Minibinder mutations against a bacterial HEAT repeat protein

The target is a bacterial HEAT repeat domain-containing protein, possibly just one domain of it. Its site spans helices and loops, mixing exposed hydrophobic side chains with acidic and basic ones.

Target sequence: MKFKNAFAPTEDELREWAKDPDAEYPDEMSQDWDLILADFDMAPTLITLACEESPNRKFFISCLYILAGDCVRVGVRKAAIEKVENLFKLVPKDAPKDLQLWIKRSQILFEQPSSYEYQGWGYGDLAYNSDT

Starting binder, 83 residues: MLEIMLKALKELYEIAEEKGDKETYNEVKKYEGKIIKYLIEKANFIEKVAKKYNLDDEEGYEEFMTFLDRLILRVANRDKEKE

Co-folded model of the target and the binder:
């Protein structure tokens, strides 16, 4: 599919992309589309799409891990932590377990920032490892 | 635009030194040449990303600088596995 602006895609565009198991990143994106989407303005959309069943839903959760990890990656950014904690309020009580795990892991990270590790948070690989 | 990208790299070094994070400092320094080359090669991509933010606003500027920090660290870590 083609995005009108892949740097700021709409929720409907991302929902269509999420349903295609053969979907690729937009042509103008390198391997770093997740870094662009890991943004506070995008986060409500990421949460919504993470709650919907699709082949690519874990990609949206990986963006959420990147966003939360940024709060402590190069120093503890308390204002950013508050923003992430407000996002937890958008997550339904019956949300998928992997999204609920994102909340729990983020809270532990904010209590113990030294637990940050780059592969899980910076690449968002924890989204694909929900077997605690 | 290159000046802003180099400022982000300098600030990353300064923050890592201030926090005593020798691992981050040494990793970025080890791959500094590759980081700078990548930033130059992807300058047009980075400029398009910059348009998402209001750089005249302090919060918008900080968000863009956070993106640059992510990208710098991802480039440094991208080649780590190929050593």
């Amino acid at each position: 599919m083609k995005f009108k602006n892949a740097f700021a895609p709409t929720e409907d565009e991302l929902r269509e992309w999420a349903k295609d198991p053969d979907a690729e990143y937009p042509d103008e994106m390198s391997q770093d589309w997740d870094l662009i989407l890991a943004d506070f303005d995008m986060a409500p959309t990421l949460i919504t799409l993470a709650c919907e069943e699709s082949p690519n839903r874990k990609f949206f959760i990986s963006c959420l891990y990147i966003l939360a990890g940024d709060c402590v990656r190069v120093g503890v950014r308390k204002a950013a932590i508050e923003k992430v904690e407000n996002l937890f309020k958008l997550v339904p009580k019956d949300a998928p377990k992997d999204l609920q795990l994102w909340i729990k892991r983020s809270q532990i990270l904010f209590e113990q920032p030294s637990s940050y590790e780059y592969q899980g948070w910076g690449y968002g690989d924890l989204a694909y490892n929900s077997d605690t | 635009m290159l000046e802003i990208m180099l400022k982000a790299l300098k600030e990353l070094y300064e923050i890592a030194e201030e926090k005593g994070d020798k691992e981050t400092y040494n990793e970025v320094k080890k791959y500094e040449g590759k980081i700078i080359k990548y930033l130059i090669e992807k300058a047009n991509f980075i400029e398009k990303v910059a348009k998402k933010y209001n750089l005249d606003d302090e919060e918008g500027y900080e968000e863009f600088m956070t993106f640059l920090d992510r990208l710098i660290l991802r480039v440094a870590n991208r080649d780590k596995e190929k050593e």

Binder helix 1 touches target V74, helix 2 lies against target F7, M29 and I36, and helix 3 runs past target D32, L35, D70 and Y118. All structures and outcomes here come from computational prediction, not from measured affinities. Each mutant is built on and compared with the baseline, the best design so far.

Mutant 1. L12H with I15M scores about level with the baseline. Both original side chains pack on target V74. M15 keeps that contact, H12 has no steady partner, and binder D69 gains a salt bridge to target R73. The leucine contact seems dispensable, or its loss is offset. Neither mutation is kept.

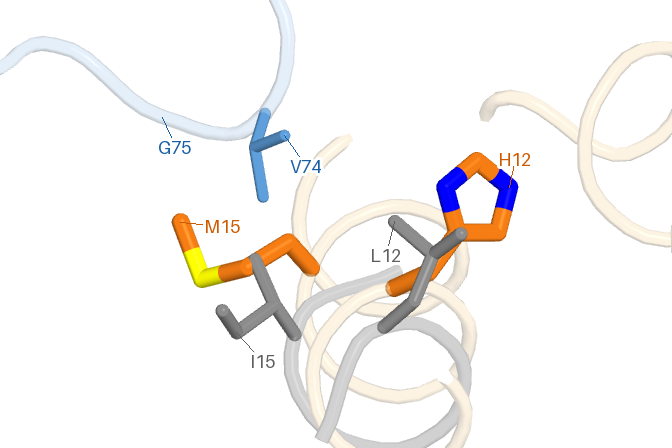
L12H and I15M near target V74 and G75, with old side chains in gray, new ones in orange and target residues in blue. Throughout, dashed lines are the polar contacts of just the one model drawn; the text counts only contacts that most of the models share.

Mutant 2. T66V with N77H is expected to enhance affinity and becomes the baseline. Valine still packs on target D70, giving up threonine's hydrogen bond to target R77 while its backbone bonds to target R73. H77 packs on target Y118 as asparagine did, and its ring may suit that aromatic neighbor. Binder E63 shifts its salt bridge from target K83 to R77 and escapes the like charge of target D39. Neither mutation can be credited alone.

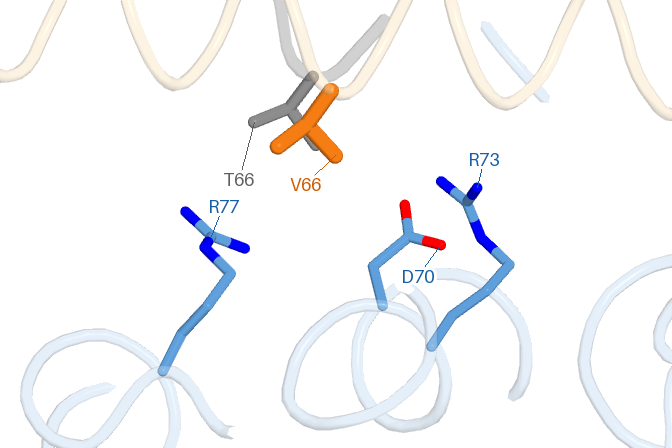
T66V with target D70, R73 and R77.

Mutant 3. V66Y with R74I scores far below the baseline and is dropped. No reliable binding arrangement emerges, so only the old contacts offer clues. Binder R74 forms salt bridges with target D32 and D34, hydrogen-bonds to the backbone of target Q31 and G122, and packs on target L35 and Y123. Isoleucine cannot supply those polar interactions, and tyrosine may also be too bulky at position 66.

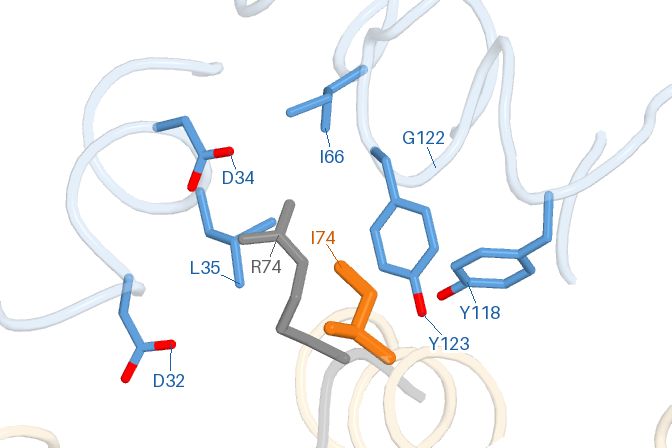
R74I with target D32, D34, L35, G122 and Y123.

Mutant 4. E59D leaves predicted affinity essentially unchanged and is not kept. The shorter acid loses the salt bridge to target K83. Elsewhere, binder K52 loses its bridge to target D39, and binder K19 gains a hydrogen bond to the backbone of target V72. The K83 pairing appears to matter little overall.

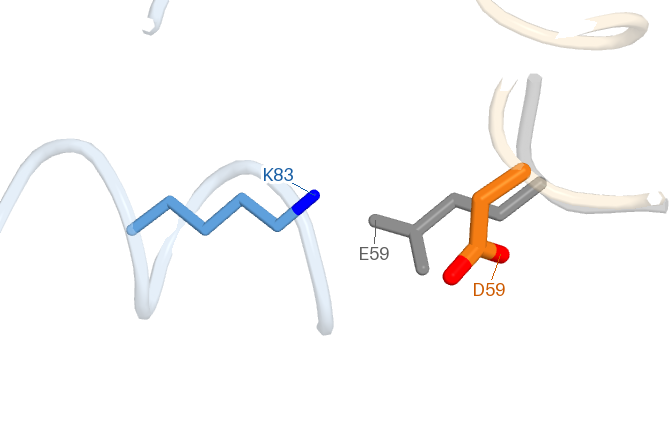
E59D with target K83.

Mutant 5. F45Y with F67L scores much like the baseline, which stands. Tyrosine covers target F7, M29 and I36 just as phenylalanine does, so the added hydroxyl seems tolerated. The smaller L67 keeps target I36 but loses L35. Binder R74 also loses its salt bridge to target D32, with no evident net cost.

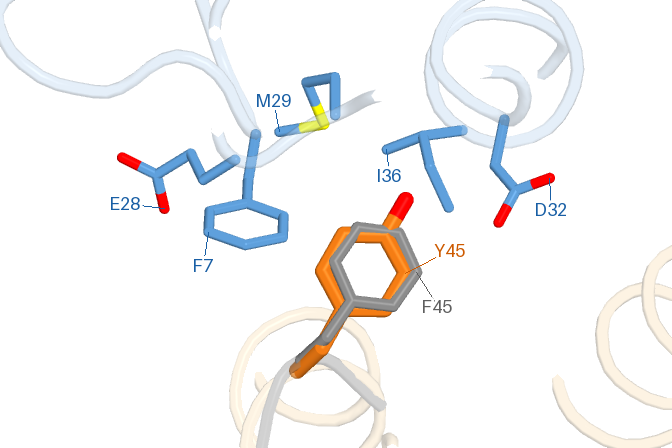
F45Y with target F7, M29 and I36.

Mutant 6. V49R scores above the baseline and is carried forward. Valine packs on target F7 and I36, whereas arginine hydrogen-bonds to the I36 backbone and forms a salt bridge with target D39. Binder K52 trades its bond to that backbone for a bridge to target D41, and binder K48 leaves F7. In this background, pairing with the acidic loop apparently outweighs the lost packing.

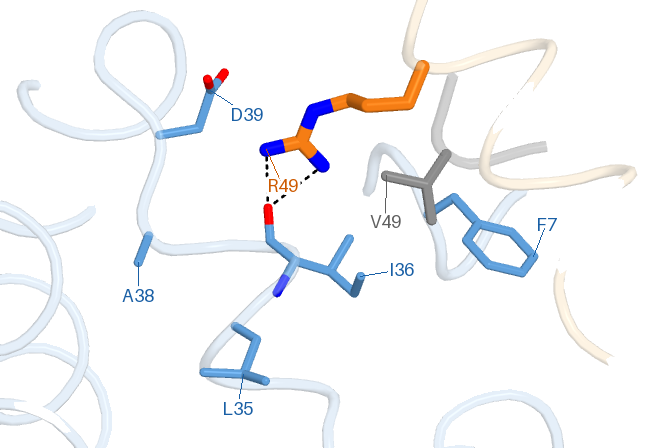
V49R with target F7, I36 and D39.

Mutant 7. K22I, F45N and V66T together make no appreciable difference to predicted affinity, and none is kept. Position 22 has no steady target contact with either residue. N45 holds target F7 but loses I36, while T66 stays on target D70 and regains its hydrogen bond to target R77. Unless the effects cancel, position 45 can do without a ring, and position 66 accepts either small branched residue.

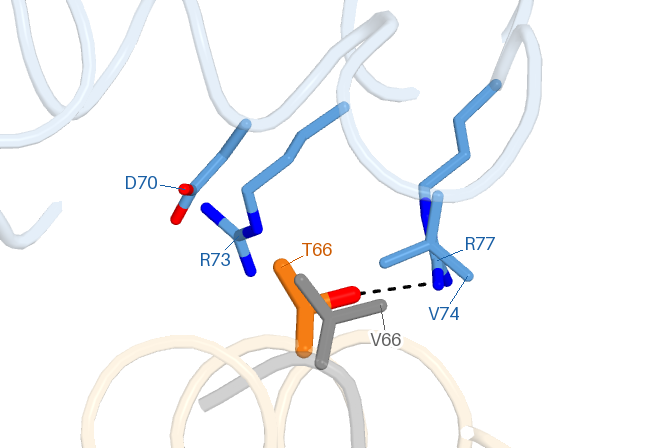
V66T with target D70, R73 and R77.

Mutant 8. R70M with L71S is expected to reduce affinity, so the baseline stays. Binder R70 hydrogen-bonds to the backbone of target L35 and A38 and forms a salt bridge with target D70. Methionine packs on target L35, R73, Y118 and G122 but makes none of those polar links. Serine only grazes L35, where leucine had packed. Either loss could explain the drop.

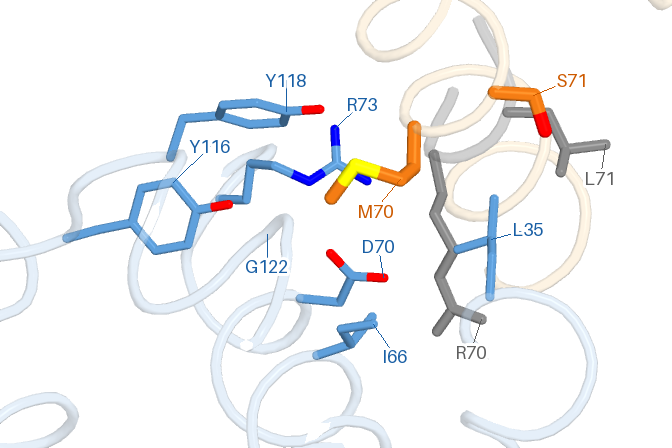
R70M and L71S with target L35, D70, R73, Y118 and G122.

Mutant 9. K52R with F67L scores below the baseline and is set aside. Arginine retains lysine's salt bridges to target D39 and D41. Phenylalanine packs on target I36, but leucine hardly reaches I36 or L35. Poorer packing may contribute, although F67L was tolerated in mutant 5, where it kept I36, so the cause is uncertain.

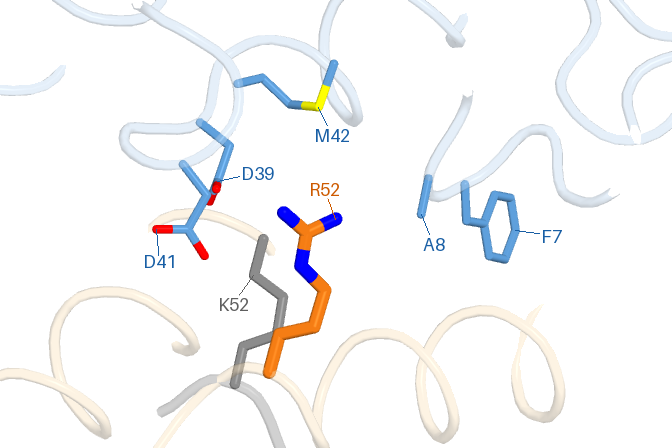
K52R with target D39 and D41.

Mutant 10. I15R is expected to enhance affinity and joins the baseline. Arginine packs on target V74 as isoleucine did, presumably through its aliphatic stem, and binder D69 now packs there too. A charged tip may suit a partly exposed position, but the contacts explain little of the gain.

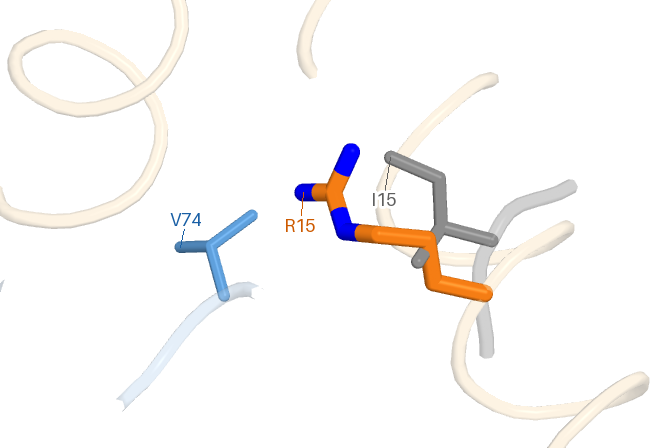
I15R with target V74.

Mutant 11. E62D with E63D scores on a par with the baseline and is not adopted. Shortening residue 62 leaves it scarcely in contact with target R77. D63 keeps the salt bridge to target K83 and adds one to R77, while binder E59 loses K83. These acids seem able to exchange basic partners with little consequence.

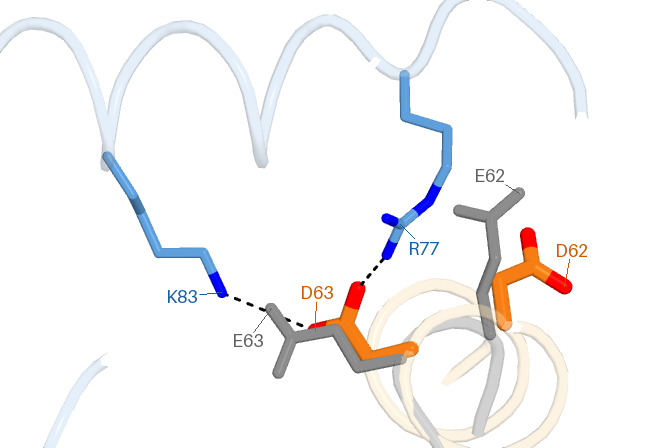
E62D and E63D with target R77 and K83.

Mutant 12. K42N with V75T scores above the baseline and replaces it. Lysine hydrogen-bonds to the backbone of target E28, whereas asparagine packs on target M29. Binder Y38, F45 and L71 also close around M29, although some packing on target D32, I36 and R73 is lost. Better burial of the methionine is a plausible cause. Position 75 has no steady target contact before or after, but an indirect contribution is possible.

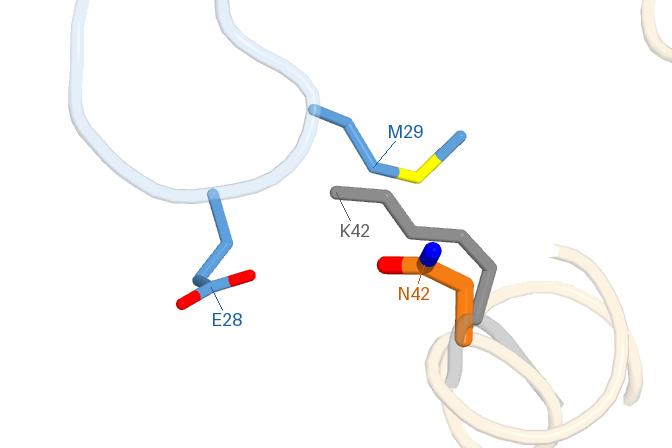
K42N with target E28 and M29.

Mutant 13. Y38R with R74M is expected to reduce affinity sharply and is discarded. Y38 packs on target M29 and hydrogen-bonds to target D32; R38 does neither, and binder N42, F45 and L71 also leave M29. M74 packs on target L35, Y118 and G122 but forfeits arginine's salt bridges and backbone hydrogen bonds. Binder R78 picks up target D34 and the Q31 backbone, evidently too little compensation. With mutant 3, this suggests that position 74 needs arginine's polar head, though neither mutant isolates it.

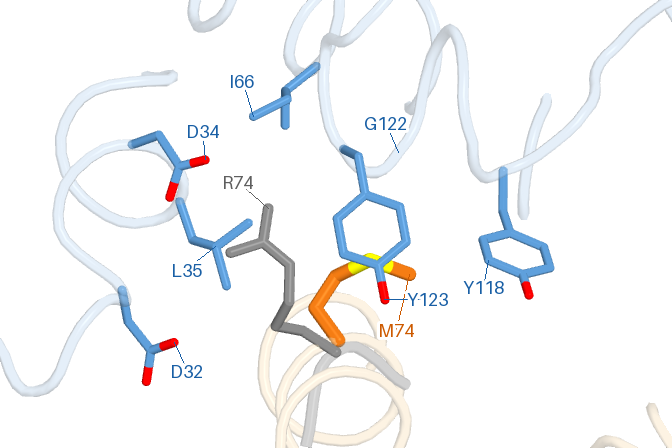
R74M with target D32, D34, L35, Y118 and G122.

Mutant 14. R49V scores far below the baseline, so arginine stays. Valine returns to target F7 and I36, giving up the I36 backbone bond and the salt bridge to target D39. Binder K52 takes over that backbone bond but also loses D39, and binder Y38 and N42 slip off target M29. In this background, the restored packing apparently cannot cover those losses.

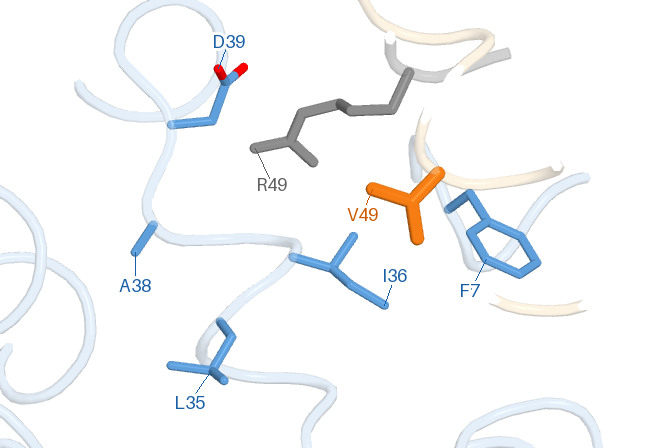
R49V with target F7, I36 and D39.

Mutant 15. F45N with K82A brings no real change in predicted affinity and is not kept. Asparagine stays on target F7 and M29 and exchanges I36 for E28, while binder F67 regains I36. Position 82 has no steady target contact either way. As in mutant 7, the ring at position 45 looks replaceable.

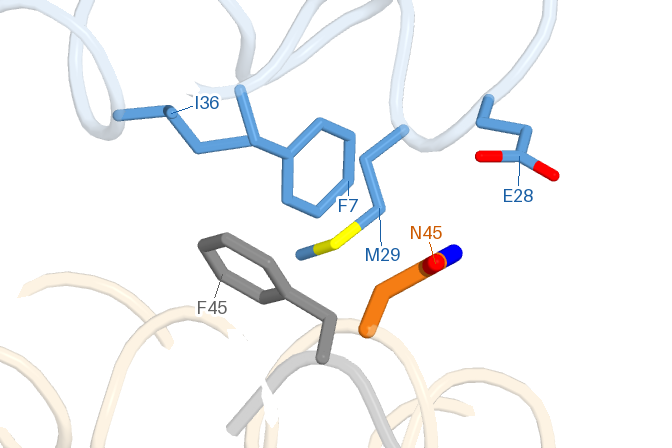
F45N with target F7, E28, M29 and I36.

Mutant 16. E27L, F45N and R49V together are expected to enhance affinity, and all are kept. Neither residue at position 27 has a steady target contact. N45 again exchanges target I36 for E28, and V49 gives up target D39 to pack on F7 and I36. Binder I46 gains M29, and binder K48 and K52 engage F7. Unlike in mutant 14, binder N42 keeps M29 and K52 keeps D39. The smaller residue 45 may let helix 2 settle in a way that suits valine, though E27L could also contribute.

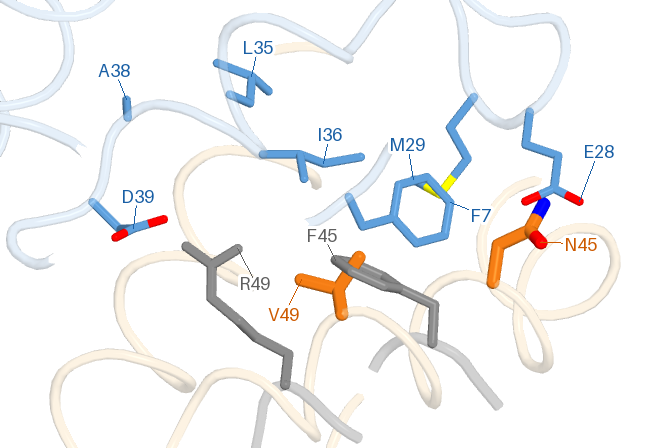
F45N and R49V with target F7, E28, M29, I36 and D39.

Mutant 16 is the best design overall, scoring far above the start with a confidently predicted interface. It carries I15R, E27L, K42N, F45N, T66V, V75T and N77H, with position 49 back at its original valine.

Final sequence: MLEIMLKALKELYERAEEKGDKETYNLVKKYEGKIIKYLIENANNIEKVAKKYNLDDEEGYEEFMVFLDRLILRTAHRDKEKE

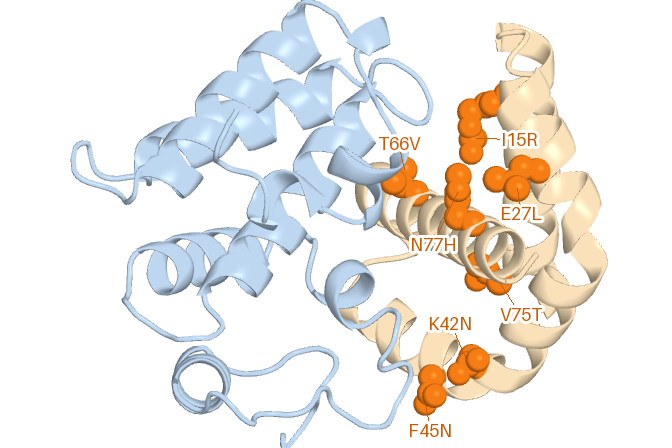
The final complex, with the target in pale blue, the binder in pale orange and side chains that differ from the start as orange spheres.

The predictions favor arginines at binder positions 70 and 74, which pair with target D70, D32 and D34, bond to exposed backbone and pack on L35. Hydrophobic replacements score lower, although each was tried alongside another mutation. Binder Y38 and R78 add polar contacts to target D32, while F67 and L71 provide hydrophobic bulk against target M29, L35 and I36.

On helix 2, the predictions favor close packing around target F7, M29 and I36, with a basic residue reaching D39. Asparagines at 42 and 45, valine at 49 and lysine at 52 achieve this together. With phenylalanine at 45, arginine is preferred at 49, so those positions are best chosen jointly.

Elsewhere, the models favor arginine at 15 against target V74, and accept histidine at 77 against target Y118, a small branched residue at 66 and acids of either length near target R77 and K83. They argue against trading the central polar contacts for packing alone and, less certainly, against bulk at 66, smaller residues at 67 and 71, or replacing Y38.